Recognition of an ArpU family regulator by a helical minibinder

The target, an ArpU family transcriptional regulator from an unclassified Paenibacillus, posed a problem of mixed chemistry. Its site interleaved aromatic and aliphatic side chains with charges, amides and backbone polar groups, spread over both helices and loops. A binder had to cover the nonpolar surface without stranding polar groups away from water. All structures and outcomes here were computed, so each statement about binding is a forecast from a modeled interface rather than a measurement.

Target sequence, possibly a single domain: MVIKKVLPEIDVKAISSVMSEIFKQYVICKCTVSNPDREQYQRDVESAVNLLADEEKDLITHKFMVSEYIKDYQVYNFMIDPPISKDTFMKIRASAFYKLAILFQERGILQL

Starting binder, 76 residues: SAEEESARLKAEYERLEQQLAEGDLELQESGLSEAERKAIRRKGREIIRRQAKITQVLYMIKYGAEIERLRELVRQ

A model of the two together, with the target as the first chain:
């Protein structure tokens, strides 16, 4: 059985730095004086993240949505319960980044 | 001053980072009970929570001061 493919192919490794910049801007917006554009940006990021599967949302929230300085091991060894392997962390992140690339493009945050 | 507060917060962040790295090394040791592993992880999560609060304050100092400068320029 073959499904018509209507979603883009995305190299999630290639967009990793762009994802980090999107979430850095998100964290800064939460900590500074608000205006309508910053509030909308915060809502658009949050609405996209809220559409992820629970384990993807958990990973993205801990790794990217509190501080830009959180390291991978801090998330997979300490913050996720039960802890997961580095390989599992990378697979969940890749799945999350694929979905977020599409969702952020729909929101005007990212252009692929 | 904002500069003195920022420097103190950065130093505290780095001190916490050292404690967290020690906990990560402890988790790699054999012979730990599950209760001991949970205690190490709980301490680590508290350290990370404190680091996150420091980062938020550092952002408020850095970007809050920039916003106030821009408001003053517009007032002139």
């Amino acid at each position: 059985m073959v499904i018509k493919k209507v979603l883009p192919e995305i190299d999630v490794k290639a967009i990793s730095s762009v994802m980090s910049e999107i979430f850095k801007q998100y964290v800064i917006c939460k900590c500074t004086v608000s205006n309508p554009d910053r509030e909308q940006y915060q809502r658009d990021v949050e609405s996209a993240v809220n559409l992820l599967a629970d384990e993807e949302k958990d990973l993205i929230t801990h790794k990217f949505m509190v501080s830009e300085y959180i390291k991978d091991y801090q998330v997979y060894n300490f913050m996720i319960d039960p802890p997961i392997s580095k390989d599992t962390f990378m697979k969940i992140r890749a799945s999350a980044f694929y979905k977020l690339a599409i969702l952020f493009q729909e929101r005007g945050i990212l252009q692929l | 001053s904002a500069e003195e507060e920022s420097a103190r917060l950065k130093a505290e962040y780095e001190r916490l980072e050292q404690q967290l790295a020690e906990g990560d090394l402890e988790l790699q040791e054999s012979g730990l009970s599950e209760a001991e592993r949970k205690a190490i992880r709980r301490k680590g999560r508290e350290i990370i929570r404190r680091q996150a609060k420091i980062t938020q304050v550092l952002y408020m100092i850095k970007y809050g001061a920039e916003i106030e400068r821009l408001r003053e320029l517009v007032r002139q």

Helix 1 of the binder lay against the target's K71, Y73, Q74, N77 and F78. Helix 2 ran from the target's F78 and M79, past the S67 to Y69 loop, to V27, I28, C31, T32 and V33. Each step made substitutions in the best binder so far, called the reference, and was judged against it.

1. For E17D in helix 1 and M60R in helix 2, the prediction was that binding went up. The shorter D17 kept the salt bridge to the target's K71 and the hydrogen bond to Q74. M60 had only grazed the target's C31, whereas R60 donated a hydrogen bond to its backbone. Elsewhere, the binder's Y13 and A21 engaged the target's Y69 and Y73, while some packing on F78 and T32 lapsed. Neither substitution could be credited alone, and both entered the reference.

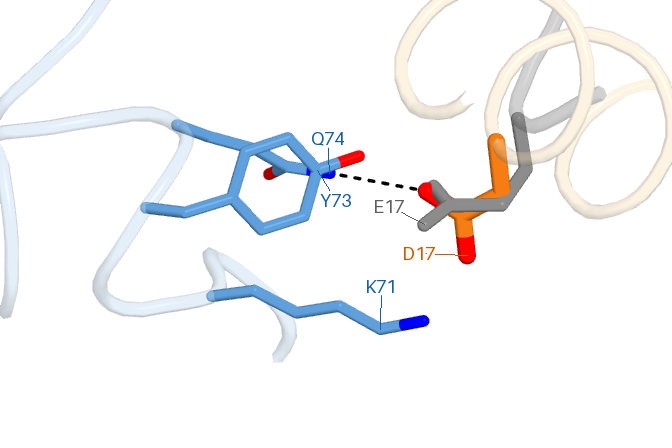
E17D near the target's K71, Y73 and Q74, with the old side chain gray, the new one orange and target residues blue. Here and below, any dashes link polar atoms that lie close in one sampled model; the description keeps to bonds found in a majority of the models.

2. R60A with Y63E, both in helix 2, appeared highly detrimental to predicted binding. R60 had bonded to the backbone of the target's C31, and Y63 had rested on I28. The variant could not be placed reliably, so its contacts were unknown. Removing a donor while setting a carboxylate beside nonpolar surface plausibly destabilized this end of the interface. The reference stood.

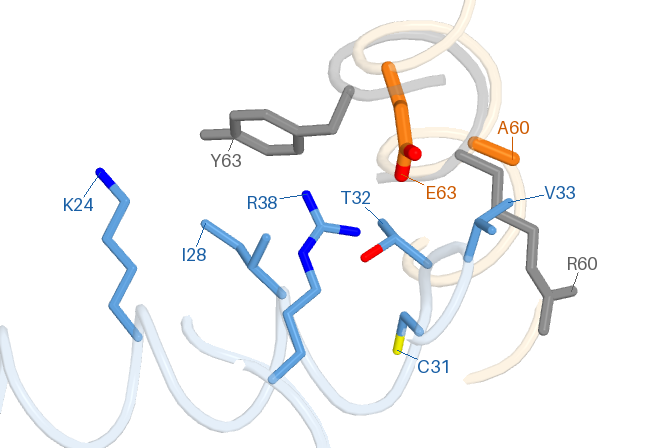
Y63E and R60A near the target's I28, C31, T32 and V33.

3. Once D24E and R45L were introduced, the modeled interaction weakened greatly. In helix 1, the longer E24 retained the target's Y73 and N77 but lost F78. In helix 2, R45 had lain on F78 and bonded to its backbone; L45, with no side-chain donor, touched M79 instead. Other binder residues moved onto F78, apparently without making up for these losses and several more along helix 1. Both substitutions were dropped.

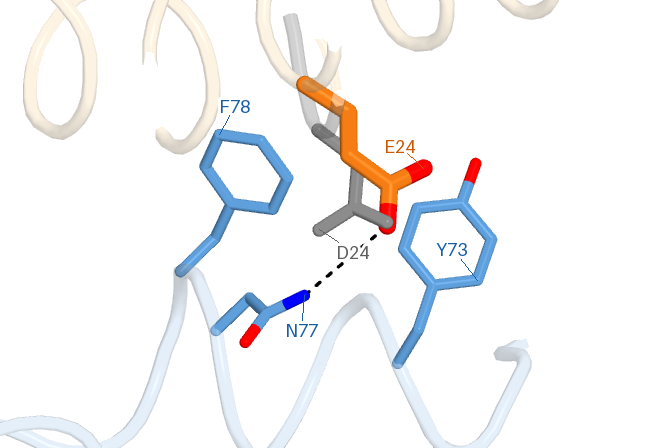
D24E beside the target's Y73, N77 and F78.

4. Predicted affinity for the G23L and D24N variant went up. Glycine had offered almost nothing to the target's F78, whereas L23 packed against the ring; leucine also favors a helix more than glycine does. N24 preserved the aspartate's contacts with Y73, N77 and F78 without bringing a charge near the aromatic rings. The binder's I48 regained F78, although D17 lost its bond to Q74. Better burial of F78 was a plausible cause, and the pair passed into the reference.

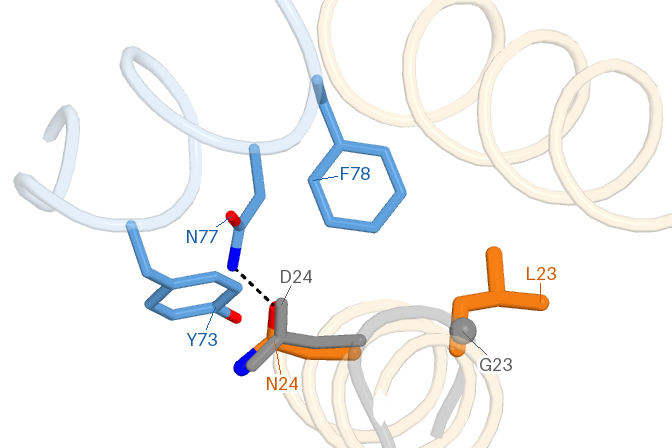
D24N and G23L with the target's Y73, N77 and F78.

5. With R60K and R71V in helix 2, the computed interaction was essentially undisturbed. K60 lost the arginine's hydrogen bond and packing at the target's C31, and V71 no longer reached V33. These contacts therefore seemed dispensable, which cautioned against attributing step 1 to the R60 bond. The reference was kept.

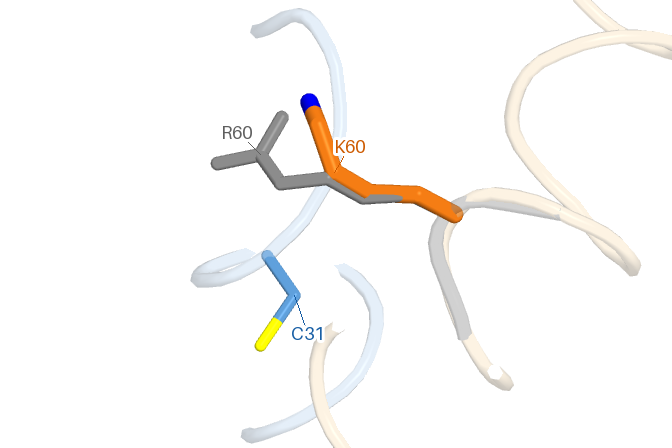
R60K next to the target's C31.

6. The forecast for D17Q and I48V was that binding fell steeply. Neutral Q17 exchanged the salt bridge with the target's K71 for hydrogen bonds to Y73 and Q74. In helix 2, I48 had spanned the target's Q74, F78 and M79; valine, one carbon smaller, fell short of F78. Either loss might have been responsible, and neither substitution was retained.

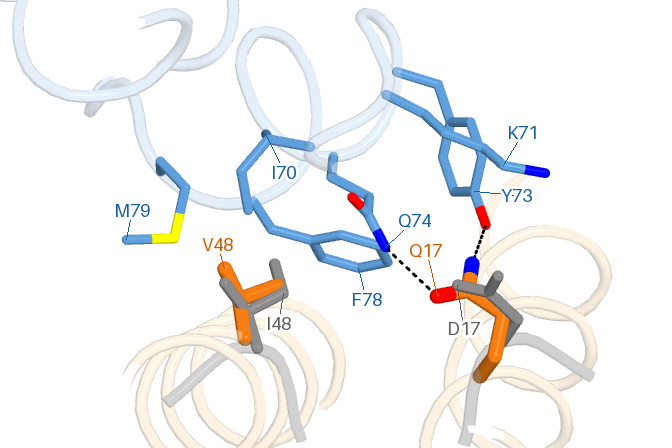
I48V and D17Q among the target's K71, Y73, Q74, F78 and M79.

7. A52G with Q76N appeared inconsequential for predicted binding. A52, in helix 2, had only brushed the target's V66, and glycine made no lasting contact. The binder's terminal residue 76 stayed clear of the target in either form. Packing by Q56 and the R60 hydrogen bond, both at the target's C31, lapsed without evident cost. The reference was unchanged.

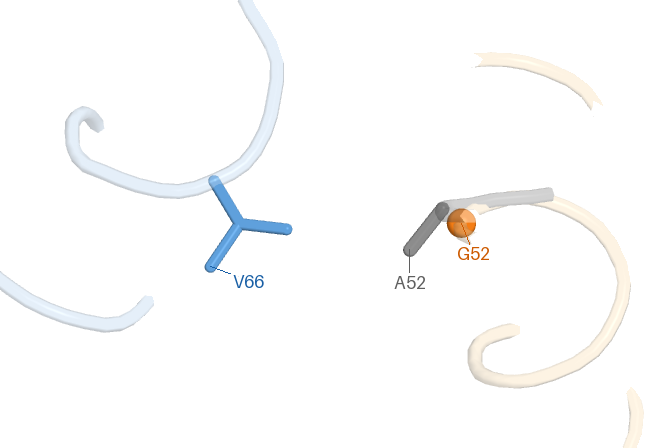
A52G opposite the target's V66.

8. Once D17Q and A52G were combined, the modeled interaction persisted much as before. Q17 again gave up the salt bridge, but it lay against the target's K71 and bonded to Y73 and Q74, while G52 lost the faint contact with V66. A neutral polar residue could apparently serve at position 17, which made I48V the likelier liability in step 6. The reference remained in place.

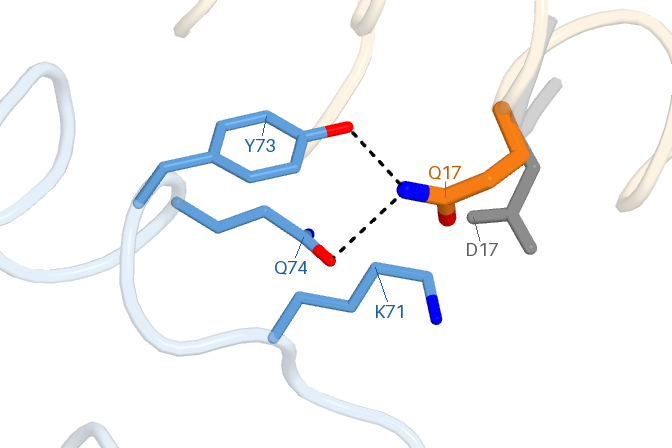
D17Q with the target's K71, Y73 and Q74.

9. Predicted affinity for the R45K and I48V variant went down. K45 lost the arginine's packing and backbone bond at the target's F78 and settled on M79. V48 also held only M79, having let go of Q74 and F78, and the binder's N24 left the ring too. A thinner cover over F78 was the likely cost, despite a new contact there from L20. The pair was set aside.

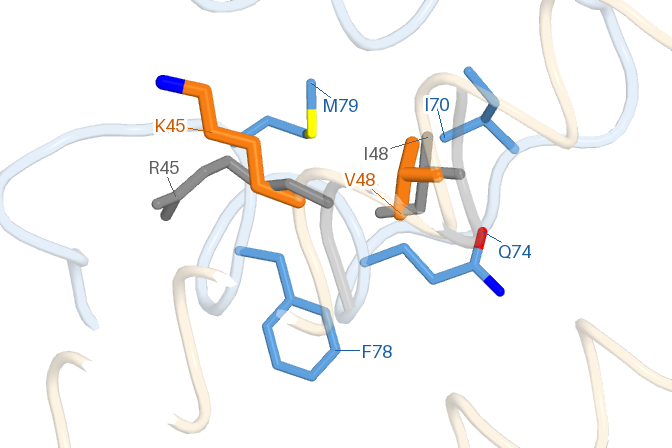
I48V and R45K near the target's Q74, F78 and M79.

10. With I48V and Y63A, the computed interaction was severely undermined. V48 kept the target's Q74 and M79 but again missed F78. A63 touched T32 in place of the tyrosine's partner I28, and the binder's Y59 lost its bond to the E68 backbone. Trimming side chains in both nonpolar patches probably loosened helix 2 along its length. Neither change was kept.

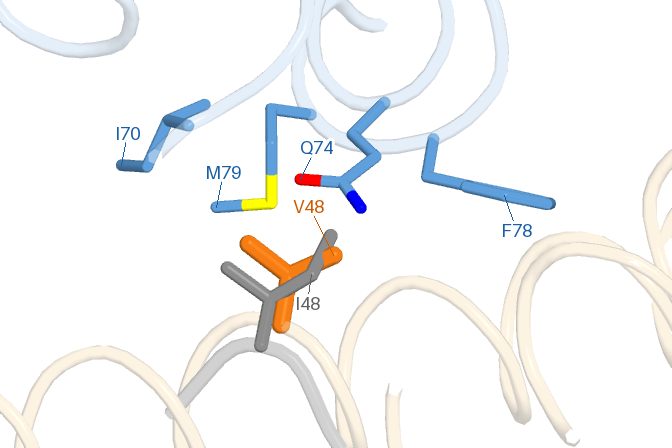
I48V facing the target's I70, Q74, F78 and M79.

11. For I48V with A52G, the prediction was that binding went down. G52 skimmed the target's V66 much as alanine had, while V48 retained M79 but lost Q74 and F78. Because A52G had been tolerated in steps 7 and 8, the evidence pointed to the valine, which seemed too short to fill this site. The reference kept I48 and A52.

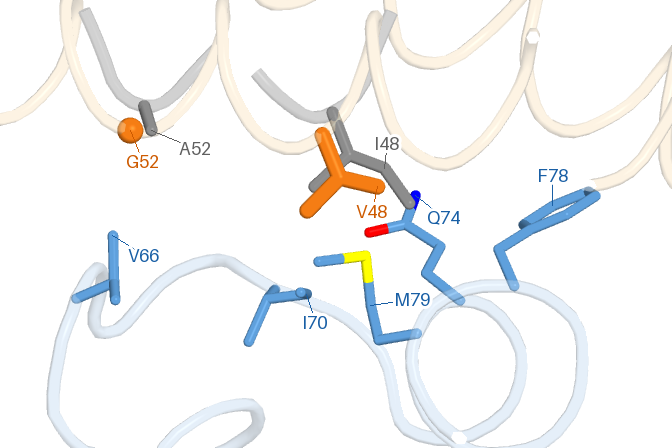
I48V and A52G with the target's V66, Q74, F78 and M79.

12. L23A in helix 1 with I40H in helix 2 appeared detrimental to predicted binding. Alanine scarcely reached the target's F78, on which leucine had packed, while residue 40 remained at the fringe of that ring as either isoleucine or histidine. The result was consistent with a benefit from bulk at position 23, although a penalty from the more polar histidine could not be excluded. Both were discarded.

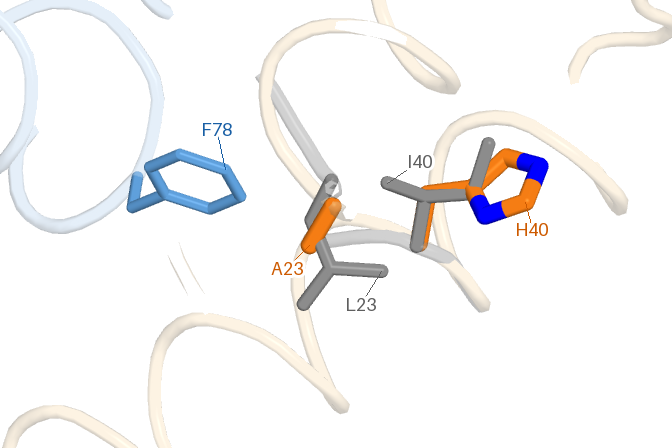
L23A and I40H around the target's F78.

13. Once L20A and L27V were introduced into helix 1, the modeled interaction held about steady. A20 kept the leucine's contact with the target's Q74 and added Y73. V27 largely withdrew from F78, as did the binder's L23 and N24. New hydrogen bonds from the binder's Q51 and T55 to the target's Q74 and S67 may have compensated, so contact with F78 alone did not explain every outcome. The reference was retained.

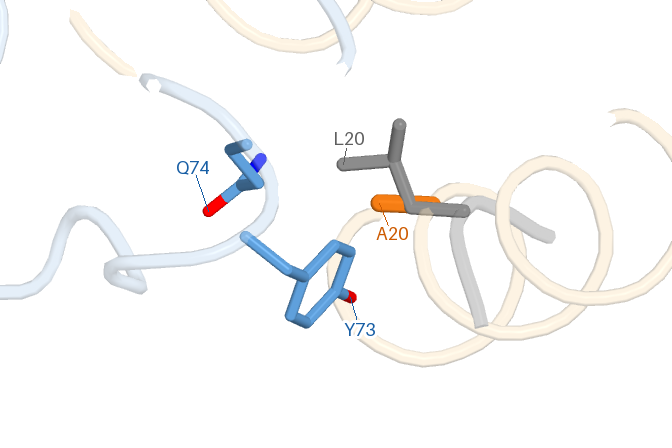
L20A beside the target's Y73 and Q74.

14. Predicted affinity for the Y13F and Y63L variant went down. F13, in helix 1, still packed on the target's Y69 without the hydroxyl. L63, like A63 before it, touched T32 instead of I28, and the binder's Y59 again lost its bond to the E68 backbone; T55 also left S67. This recurrence suggested that the tyrosine at 63 helped seat helix 2. The reference kept both tyrosines.

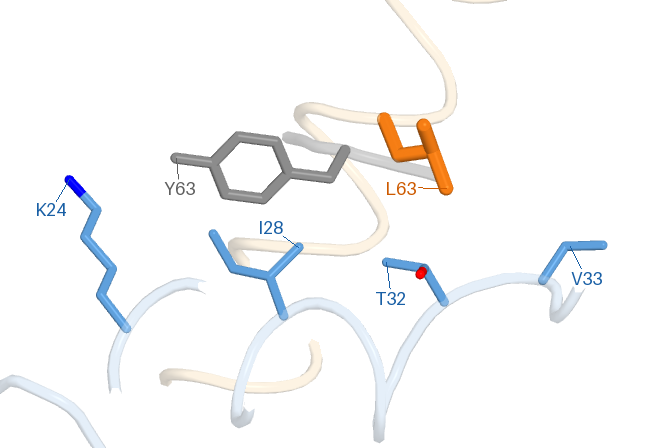
Y63L near the target's K24, I28, T32 and V33.

15. With R41Q and Y59N in helix 2, the computed interaction was sharply undermined. Q41 stayed on the target's F78 and traded P83 for a bond to the N77 backbone. Y59 had packed against the target's V27, I28 and C31 while hydrogen bonding to the side chain and backbone of E68; N59 kept only C31. The tyrosine was probably the greater loss, since a small amide could not bridge a nonpolar patch and a polar loop. Neither substitution survived.

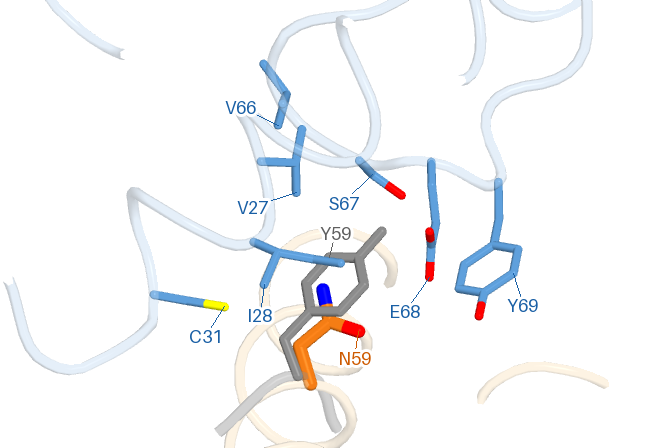
Y59N amid the target's V27, I28, C31 and E68.

16. The forecast for L20R and A52L was that binding dropped heavily. L20 had rested on the target's Q74, and A52 had lain close to V66. No dependable bound arrangement emerged, leaving the new contacts undefined. Since both positions had tolerated smaller residues, crowding at one or both was a reasonable inference. The reference stood.

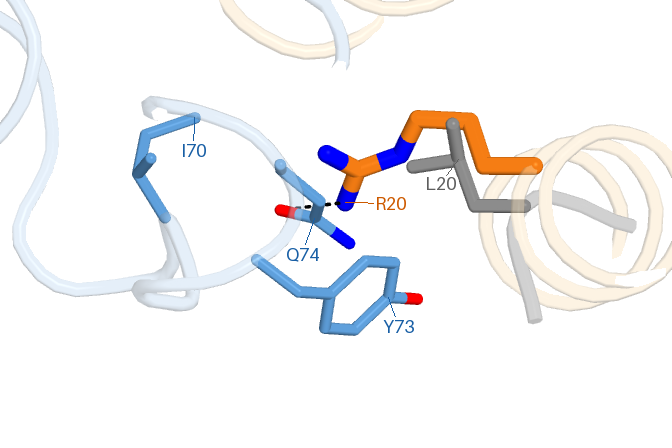
L20R near the target's I70, Y73 and Q74.

17. I40V with R45K appeared to matter little for predicted binding. V40 remained marginal to the target's F78, like the isoleucine. K45 lost the arginine's backbone hydrogen bond but, unlike in step 9, stayed packed on the ring. That bond thus seemed expendable, and I48V became the stronger suspect in step 9. The pair was not adopted.

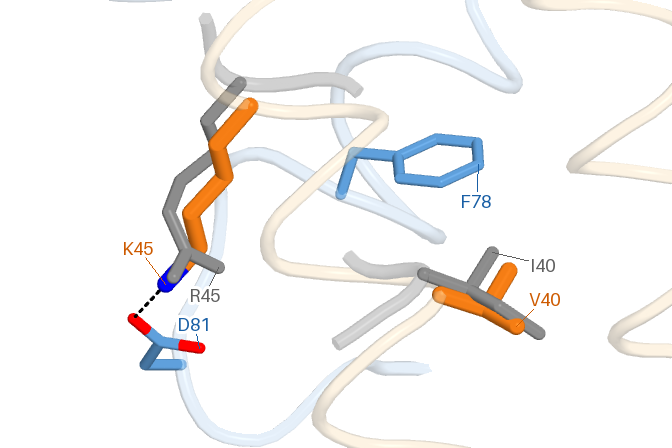
R45K and I40V with the target's F78 and D81.

The best design was the reference from step 4, carrying E17D, G23L, D24N and M60R. Its interface was modeled with confidence, and its predicted binding was far better than that of the start.

Final binder: SAEEESARLKAEYERLDQQLAELNLELQESGLSEAERKAIRRKGREIIRRQAKITQVLYRIKYGAEIERLRELVRQ

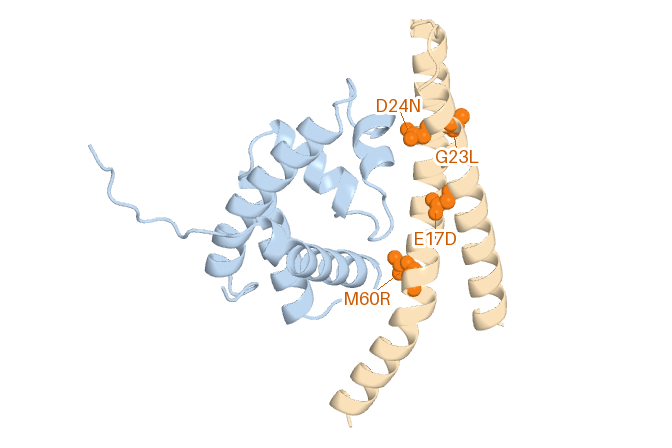
The final complex, with the target pale blue, the binder pale orange and side chains that differ from the start as orange spheres.

The predictions favored a binder that covered two nonpolar patches, although paired substitutions left each position's role an inference. Around the target's F78, they favored isoleucine at binder position 48, leucine at 23, a compact polar residue such as asparagine at 24, and a long basic side chain at 45. At the target's V27, I28 and C31, they favored tyrosines at 59 and 63, the former also bonding to E68. Position 17 accepted an acid or an amide near the target's K71, and the contacts of R60 and R71 appeared optional. The changes to avoid were shortening I48 or L23, replacing Y59 or Y63, and, less certainly, placing glutamate at 24, leucine at 45 or bulkier residues at 20 and 52.